Shaping an antibody Fv against a bacterial eL8/eL30/eS12/Gadd45 domain protein

The target is a bacterial ribosomal protein eL8/eL30/eS12/Gadd45 domain-containing protein: MNEAKIRTLLGLARRARKLAVGASAVEAHLRKQAIYLILLAEDAGANKERKLQNQLTSLQLKCPVIRYANKHDLGEILNHPDVAIIGVLDRHFADGIIMHAHFDGK

The starting binder is an antibody Fv: VH: EVKLVESGGGLVKPGGSLKLSCAASGFTFSNYWMSWVRQSPEKRLEWVAEVNRDGSAKYYPDTVTGRFTISRDNAKNILYLEMSSLRSEDTAMYYCTRPLSAGITSDPFKYWGQGTLVTVSA VL: DILLTQSPASLSASVGETVTITCRASENIGILFAWYQQKQGKSPQLLVYNIDKLAEGVPSRFSGSGSDTQFSLKINTLQPEDFGTYYCQHIGNPGTTFGGGTKLEIK

Modelled complex:
């Protein structure tokens, strides 16, 4: 995992207006099939994760989900109070984040 | 070391039922989504079930929906696949798989067990 | 659903040769694409993920490439241990699709 590159990509995607920030924005863009990646804060809680999976299943969407950072850290990256969920609205930013997010554990 | 060991395969008649187990060790089982993948006698690979970390969300392809149930016991580190209404086309080697990472839901399968054979024959 | 078509279905080659195996997707796909190697009588093993990233312990003579609908696995300077069956994979959420396999045999 390359934290520095993920933070940079999130910052660039925010400036390019290619992020859906928060549950309401993510839900709105899922219906349009405009989300290529979802980031979920590690401390978002099991209820939020379950609700997200139910939404994806009901819409029959194929969208990767990454558990990443915490609500405070995402908030700092995005200059926003505590952020639990983010949708990435551009395939190139999403692929770049995925490329740097993989961790091949022992 | 990461280990996945499947068991419970065997010979069953069409319409029968079988429950597979996968014993997991060498990693924190409850942190990972887990899957079952089967390989037909013709060597085709097919994903057949996936379950999230706490067992609350379960996913299946249309080929097995309504007949197969994935479940997990995080206290015992065991993954299960309950199969019912078995058909001859369910004959396959069944593999338990763990993804590459804990932090992403769309991950390749890094670790595979040795498989357990299910034969459905009249 | 996305269909993956591998070619060739089988291939004969000698140790020391370089071979390329292809996988074609029925529609454009992103980075969530992988290759597996399966030796006779063994489980599949992850070889390449994210199109071109080698899994841990995989020799550098393997390389993946591609985009959109066209993907390739190249094996430079074949070794005796490289013979077996190779599968491509598109990774969805949930679920996944595998190609039909390419059997690589010793000439």
């Amino acid at each position: 995992m390359n934290e520095a590159k993920i933070r940079t990509l999130l910052g660039l995607a925010r400036r390019a207006r290619k992020l859906a920030v928060g549950a309401s924005a993510v839900e709105a863009h899922l219906r349009k099939q405009a989300i290529y990646l979802i980031l979920l804060a590690e401390d978002a809680g099991a209820n939020k994760e379950r609700k997200l999976q139910n939404q994806l299943t009901s819409l029959q969407l194929k969208c990767p989900v990454i558990r990443y950072a915490n609500k405070h850290d995402l908030g700092e990256i995005l200059n926003h109070p505590d952020v639990a969920i983010i949708g990435v609205l551009d395939r190139h930013f999403a692929d770049g984040i995925i490329m740097h997010a993989h961790f091949d554990g022992k | 070391e990461v280990k996945l060991v499947e068991s419970g395969g065997g010979l069953v008649k069409p319409g029968g039922s079988l429950k597979l187990s996968c014993a997991a060790s060498g990693f924190t089982f409850s942190n990972y989504w887990m899957s079952w993948v089967r390989q037909s006698p013709e060597k085709r690979l097919e994903w057949v079930a996936e379950v999230n970390r706490d067992g609350s969300a379960k996913y299946y392809p249309d080929t097995v929906t309504g007949r197969f149930t994935i479940s997990r016991d995080n206290a015992k580190n065991i993954l299960y696949l309950e199969m019912s209404s078995l058909r001859s086309e369910d004959t396959a080697m069944y593999y338990c798989t763990r993804p590459l990472s804990a932090g992403i839901t769309s991950d390749p399968f890094k670790y595979w067990g040795q498989g357990t054979l299910v034969t459905v024959s009249a | 659903d996305i269909l993956l078509t591998q070619s060739p279905a089988s291939l004969s080659a000698s140790v020391g040769e370089t071979v390329t195996i292809t996988c074609r997707a029925s529609e454009n796909i992103g980075i969530l694409f992988a290759w597996y190697q399966q030796k006779q009588g063994k489980s599949p093993q992850l070889l390449v993920y994210n199109i071109d990233k080698l899994a841990e312990g995989v020799p550098s003579r393997f390389s993946g490439s591609g985009s959109d609908t066209q993907f390739s696995l190249k094996i430079n300077t074949l070794q005796p241990e490289d013979f077996g069956t190779y599968y491509c994979q598109h990774i969805g959420n949930p679920g996944t699709t595998f190609g039909g396999g390419t059997k690589l045999e010793i000439k």

The target site combines helices with a loop and strand running from Gln60 to Arg67. It offers nonpolar side chains (Leu61, Pro64, Ile66, Ile98, Met99) alongside charged and polar ones (Arg50, Lys62, Arg91, Asp95, His102). Numbering is sequential along each chain and follows no antibody convention. All structures and binding outcomes here are computed predictions, not measurements. Each mutant is compared with the best design so far, called the template; the first template has no reliably predicted position on the target.

Mutant 1. With heavy-chain p.Ile104Tyr, predicted binding goes down. The mutation replaces a branched aliphatic side chain in CDR-H3 with a larger aromatic one. Neither version docks convincingly, so contacts cannot explain the loss, and the isoleucine stays.

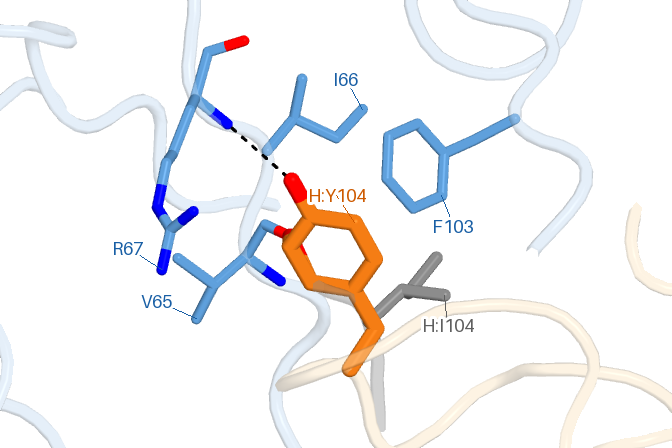
Heavy-chain p.Ile104Tyr near target Val65, Ile66, Arg67 and Phe103, with the old binder overlaid on the new pose, the old side chain gray, the new one orange and target residues blue. Dashes in these pictures mark polar contacts in a single prediction; the text counts only contacts that most of the models share.

Mutant 2. The binder carries heavy-chain p.Tyr59Phe / light-chain p.Ile29Gly; predicted affinity decreases relative to the template. CDR-H2 loses a hydroxyl and CDR-L1 a whole hydrophobic side chain. Placement remains uncertain, neither mutation can be blamed individually, and both are dropped.

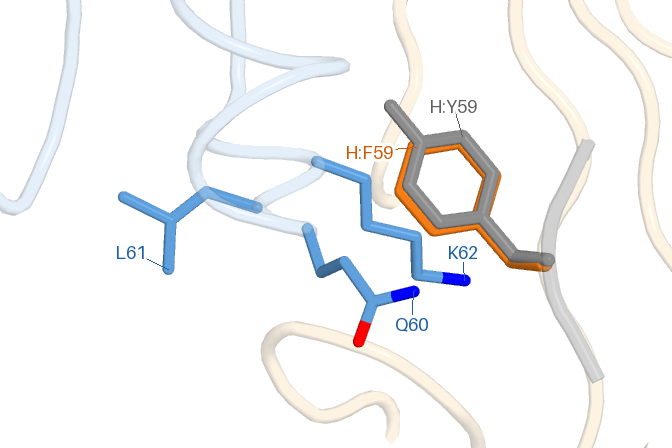
Heavy-chain p.Tyr59Phe near target Gln60, Leu61 and Lys62, with the old binder overlaid on the new pose.

Mutant 3. When light-chain p.Asn93Arg/p.Pro94Tyr is modeled, the complex is stabilized. A defined pose emerges. In CDR-L3, Arg93 hydrogen-bonds to the backbone of target Gln33 and Ile35 and pairs its own backbone with that of target Lys62. Light-chain Tyr94 hydrogen-bonds to target Gln33 and rests against Leu61. These longer side chains plausibly anchor the loop, though their shares are not separated. This mutant becomes the template.

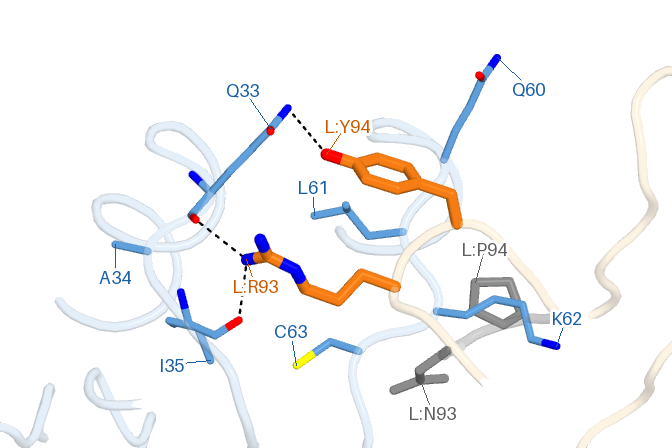
Light-chain p.Asn93Arg/p.Pro94Tyr near target Gln33, Ile35, Leu61 and Lys62, with the old binder overlaid on the new pose.

Mutant 4. With light-chain p.Gly30Tyr, binding is predicted to fall. The template's CDR-L1 glycine only grazes target Arg91 and Asp95, and with tyrosine the binder loses its defined pose. A rigid ring may fit poorly at this charged edge. Glycine is kept.

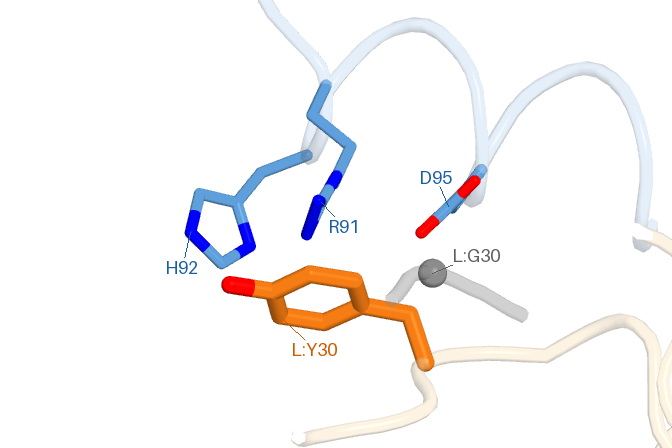
Light-chain p.Gly30Tyr beside target Arg91, His92 and Asp95.

Mutant 5. The mutation is light-chain p.Gly30His; computed affinity is lower than the template's. Glycine's faint contact with target Arg91 and Asp95 again gives way to uncertain docking, suggesting that even a smaller, more polar ring is awkward here. The template stands.

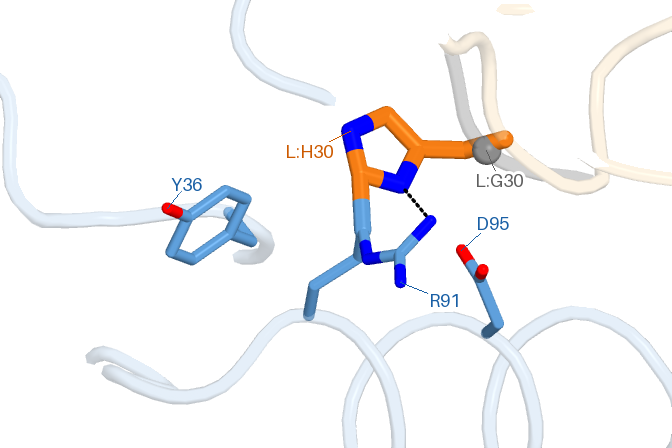
Light-chain p.Gly30His beside target Tyr36, Arg91 and Asp95.

Mutant 6. Modeling light-chain p.Tyr49Gln/p.Asn50Pro greatly destabilizes the complex. In the template, framework Tyr49 lies against target Asp104, and CDR-L2 Asn50 hydrogen-bonds to target His102. The mutant has no dependable pose. Losing the ring, losing the hydrogen bond or constraining the backbone with proline could each contribute. The pair is discarded.

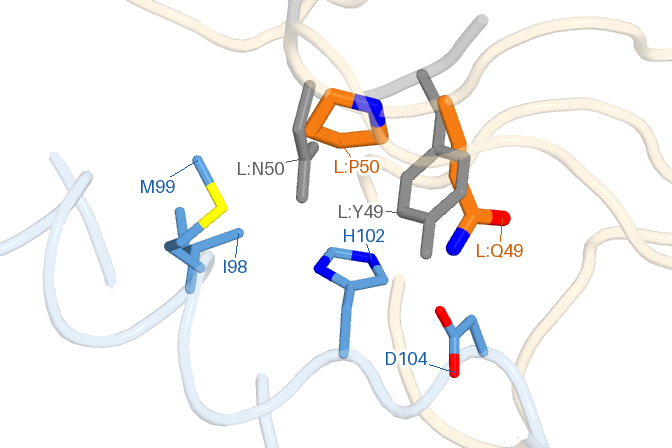
Light-chain p.Tyr49Gln/p.Asn50Pro with target Ile98, Met99, His102 and Asp104.

Mutant 7. With heavy-chain p.Gly103Asn/p.Tyr111Pro, predicted binding rises sharply. In CDR-H3, Gly103 merely brushes target Val65 and Arg67, whereas Asn103 forms a backbone-to-backbone hydrogen bond with Arg67. Heavy-chain position 111 makes no lasting target contact in either form. Either mutation might help shape the loop to meet the target strand. Elsewhere, light-chain Tyr49 gains packing against target His102, while some contacts with target Lys62 and Ile35 disappear. Both mutations enter the template.

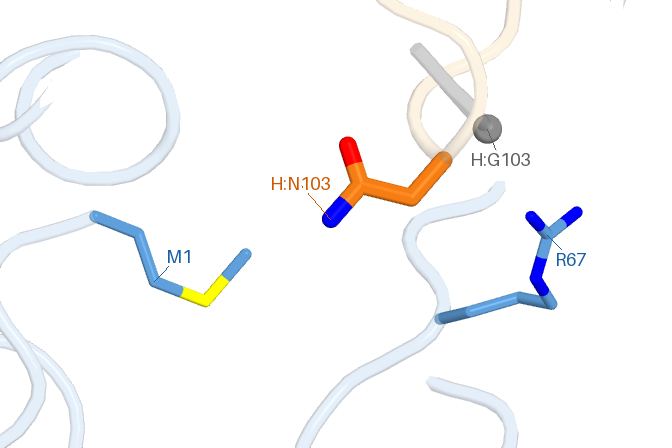
Heavy-chain p.Gly103Asn with target Met1 and Arg67.

Mutant 8. The binder carries light-chain p.Gly30Arg; predicted affinity roughly matches the template's. Unlike glycine, arginine forms a salt bridge with target Asp95, hydrogen-bonds to the Tyr36 backbone and packs against both residues and Arg91. However, light-chain Ile31, Leu32 and Asn50 lose contacts with target Asp95, Pro64 and His102, respectively. A long, flexible side chain apparently fits, but its gains seem offset by its neighbors' losses. Glycine remains.

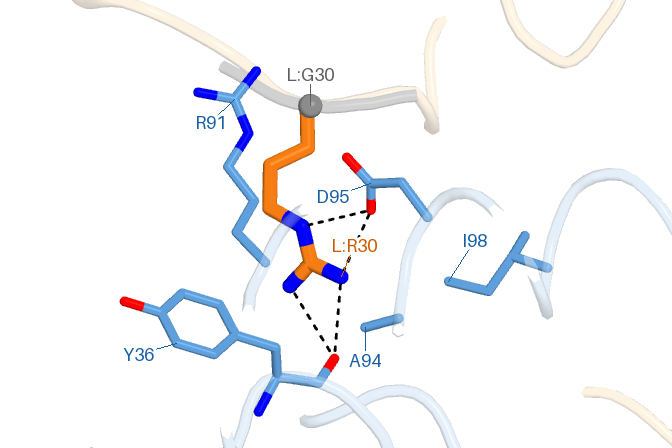
Light-chain p.Gly30Arg among target Tyr36, Arg91, Asp95 and Ile98.

Mutant 9. When heavy-chain p.Ser106Leu is modeled, the complex is essentially unaffected. This CDR-H3 serine touches target Pro64; leucine also covers Lys62 and Cys63, and heavy-chain Thr105 gains a hydrogen bond to the target Cys63 backbone. In possible compensation, heavy-chain Tyr59 and light-chain Tyr94 lose their packing against target Lys62 and Leu61, respectively. The template is unchanged.

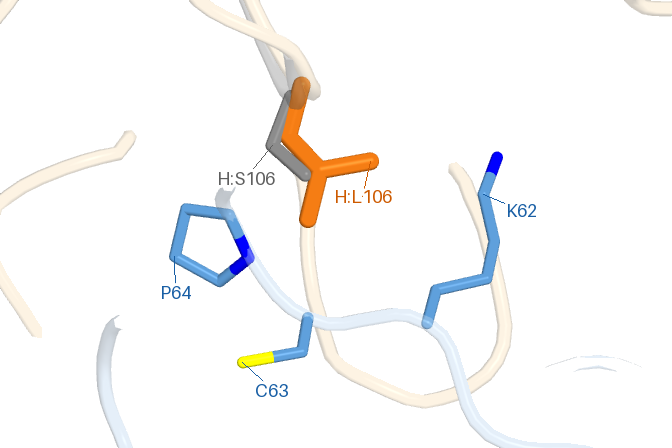
Heavy-chain p.Ser106Leu with target Lys62, Cys63 and Pro64.

Mutant 10. With heavy-chain p.Asn103Val / light-chain p.Leu32Tyr, expected binding drops steeply. The valine keeps the backbone bond to target Arg67 and adds packing against Ile66, Ala101 and His102. But where the leucine sits against target Pro64 and Ile98, the tyrosine meets Gln53, and the binder adopts a different pose. The ring may be too large for the original hydrophobic patch, although the valine could also be responsible. Neither is kept.

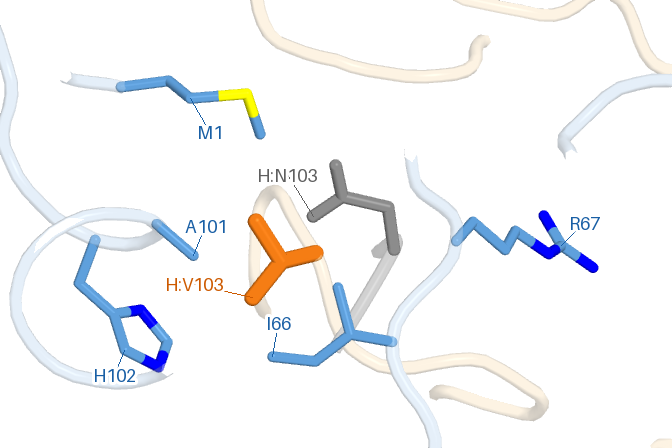
Heavy-chain p.Asn103Val with target Ile66, Arg67, Ala101 and His102.

Mutant 11. The mutations are heavy-chain p.Ser106Leu / light-chain p.Ile91Glu; computed affinity increases over the template's. The leucine again spans target Lys62 to Pro64, with heavy-chain Thr105 bonding to the target Cys63 backbone. In CDR-L3, Ile91 has no persistent target contact, while Glu91 just reaches target Lys62. Since leucine alone is neutral, glutamate appears to make the difference in this pairing, perhaps through attraction to the lysine's positive charge. Both are carried forward.

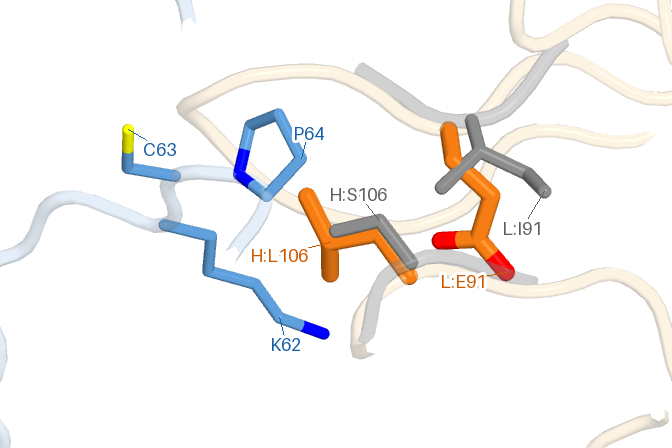
Heavy-chain p.Ser106Leu / light-chain p.Ile91Glu with target Lys62, Cys63 and Pro64.

Mutant 12. When heavy-chain p.Ile104Val/p.Asp107Asn is modeled, the complex is strongly destabilized. The valine retains isoleucine's packing against target Ile66, Ala101 and His102, and the asparagine retains aspartate's hydrogen bond to His102. Nearby, however, heavy-chain Asn103 loses packing and a hydrogen bond with target Arg67 and touches Met1 instead. Even conservative changes in size and charge may therefore disturb this loop. The template stays.

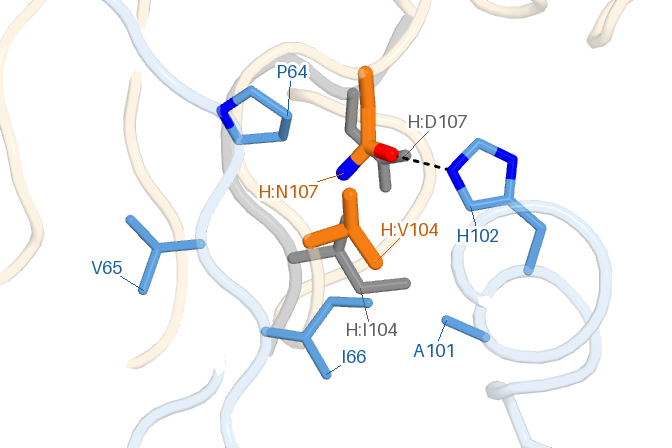
Heavy-chain p.Ile104Val/p.Asp107Asn with target Pro64, Val65, Ile66, Ala101 and His102.

Mutant 13. With light-chain p.Gly30Asn/p.Ile31Leu, predicted binding goes down a long way. The asparagine leans on target Arg91, which glycine only skims, and light-chain Asp68 gains a salt bridge to that arginine. Like isoleucine, the leucine packs against target Asp95, Ile98 and Met99 and bonds to Asp95 through its own backbone. These contacts do not explain the loss. Both mutations are dropped.

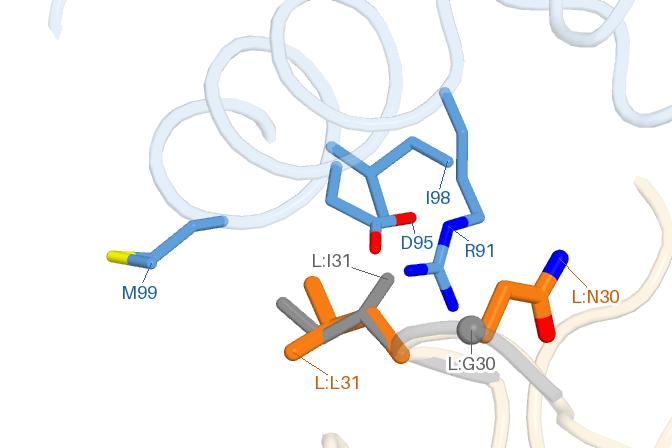
Light-chain p.Gly30Asn/p.Ile31Leu with target Arg91, Asp95, Ile98 and Met99.

Mutant 14. The binder carries heavy-chain p.Ser56Glu/p.Leu106Tyr; predicted affinity falls far below the template's. CDR-H2 Ser56 rests against target Arg50, but glutamate hardly reaches it despite their opposite charges. The tyrosine covers the same target residues as leucine, yet heavy-chain Thr105 loses its bond to the target Cys63 backbone. Either change could be costly, and a new salt bridge between light-chain Glu91 and target Lys62 does not compensate. Neither mutation is retained.

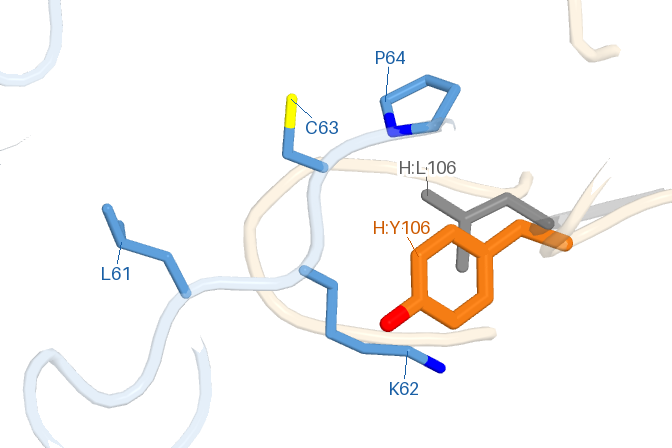
Heavy-chain p.Leu106Tyr with target Leu61, Lys62, Cys63 and Pro64.

Mutant 15. Modeling heavy-chain p.Leu106Gln stabilizes the complex. Glutamine preserves leucine's packing along target Lys62, Cys63 and Pro64 and adds a hydrogen bond to the Cys63 backbone. A slim chain with a polar tip seems to suit this accessible stretch of backbone, outweighing a lost hydrogen bond between heavy-chain Tyr59 and target Thr57. This mutant becomes the template.

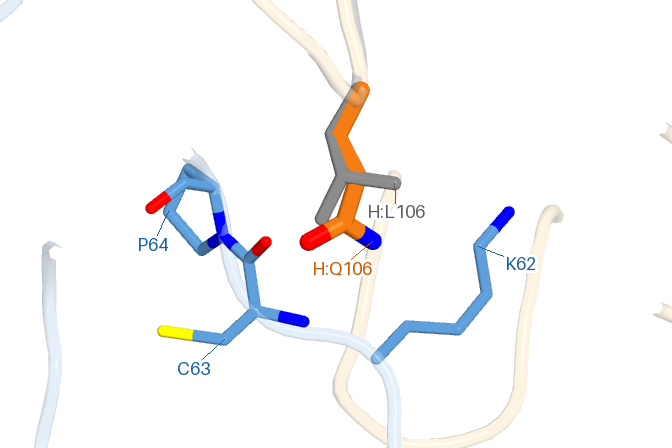
Heavy-chain p.Leu106Gln with target Lys62, Cys63 and Pro64.

Mutant 16. With heavy-chain p.Gln106Phe, computed binding falls sharply. Phenylalanine still lies along target Lys62 to Pro64, but its ring cannot supply glutamine's hydrogen bond. Heavy-chain Thr105 also loses its bond to target Cys63 and its packing against Val65. That bond disappears in mutant 14 too, suggesting that an aromatic ring here displaces its neighbor. Glutamine stays.

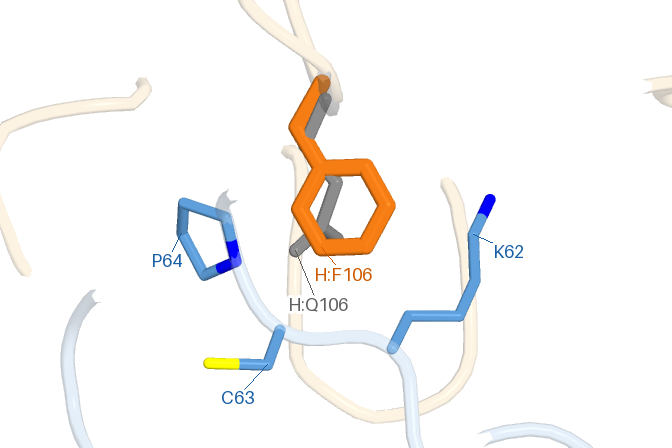
Heavy-chain p.Gln106Phe with target Lys62, Cys63 and Pro64.

The best design overall is mutant 15, which has a confidently modeled interface and is predicted to bind far better than the starting Fv. It carries heavy-chain p.Gly103Asn/p.Ser106Gln/p.Tyr111Pro and light-chain p.Ile91Glu/p.Asn93Arg/p.Pro94Tyr.

Its sequence is: VH: EVKLVESGGGLVKPGGSLKLSCAASGFTFSNYWMSWVRQSPEKRLEWVAEVNRDGSAKYYPDTVTGRFTISRDNAKNILYLEMSSLRSEDTAMYYCTRPLSANITQDPFKPWGQGTLVTVSA VL: DILLTQSPASLSASVGETVTITCRASENIGILFAWYQQKQGKSPQLLVYNIDKLAEGVPSRFSGSGSDTQFSLKINTLQPEDFGTYYCQHEGRYGTTFGGGTKLEIK

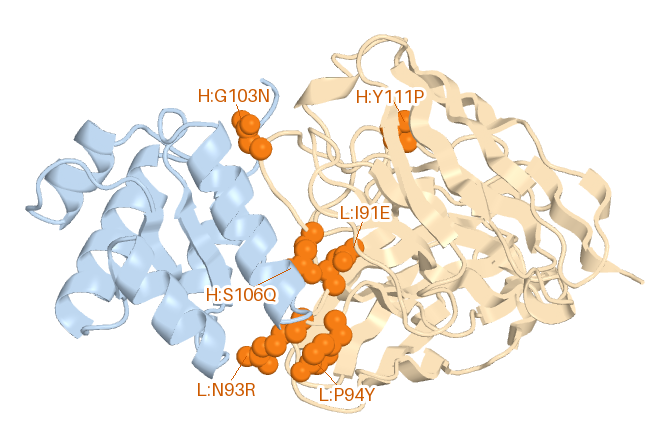
The whole final complex, with the target pale blue, the binder pale orange and side chains that differ from the start as orange spheres.

Against this target, the predictions favor a CDR-H3 that hydrogen-bonds along the backbone from target Cys63 to Arg67. Heavy-chain Asn103, Thr105 and Gln106 do this, with a flexible amide faring best at 106. Hydrophobic heavy-chain Ile104 covers target Ile66, Ala101 and His102, and heavy-chain Asp107 bonds to that histidine. CDR-H2 supplies complementary charges: its Glu50, Arg53 and Asp54 pair with target Lys62, Glu49 and Arg50, respectively.

On the light-chain side, the predictions favor aliphatic Ile31 and Leu32 over the target's Pro64, Ile98 and Met99 patch, and aromatic light-chain Tyr49 against target His102. Light-chain Arg93 and Tyr94 hold the loop around target Leu61, with an acidic light-chain residue 91 near target Lys62. The predictions disfavor aromatic rings at light-chain 30 and heavy-chain 106, as well as the paired replacements tried at light-chain 30/31, light-chain 49/50 and heavy-chain 104/107. An added contact is best weighed against what its neighbors give up.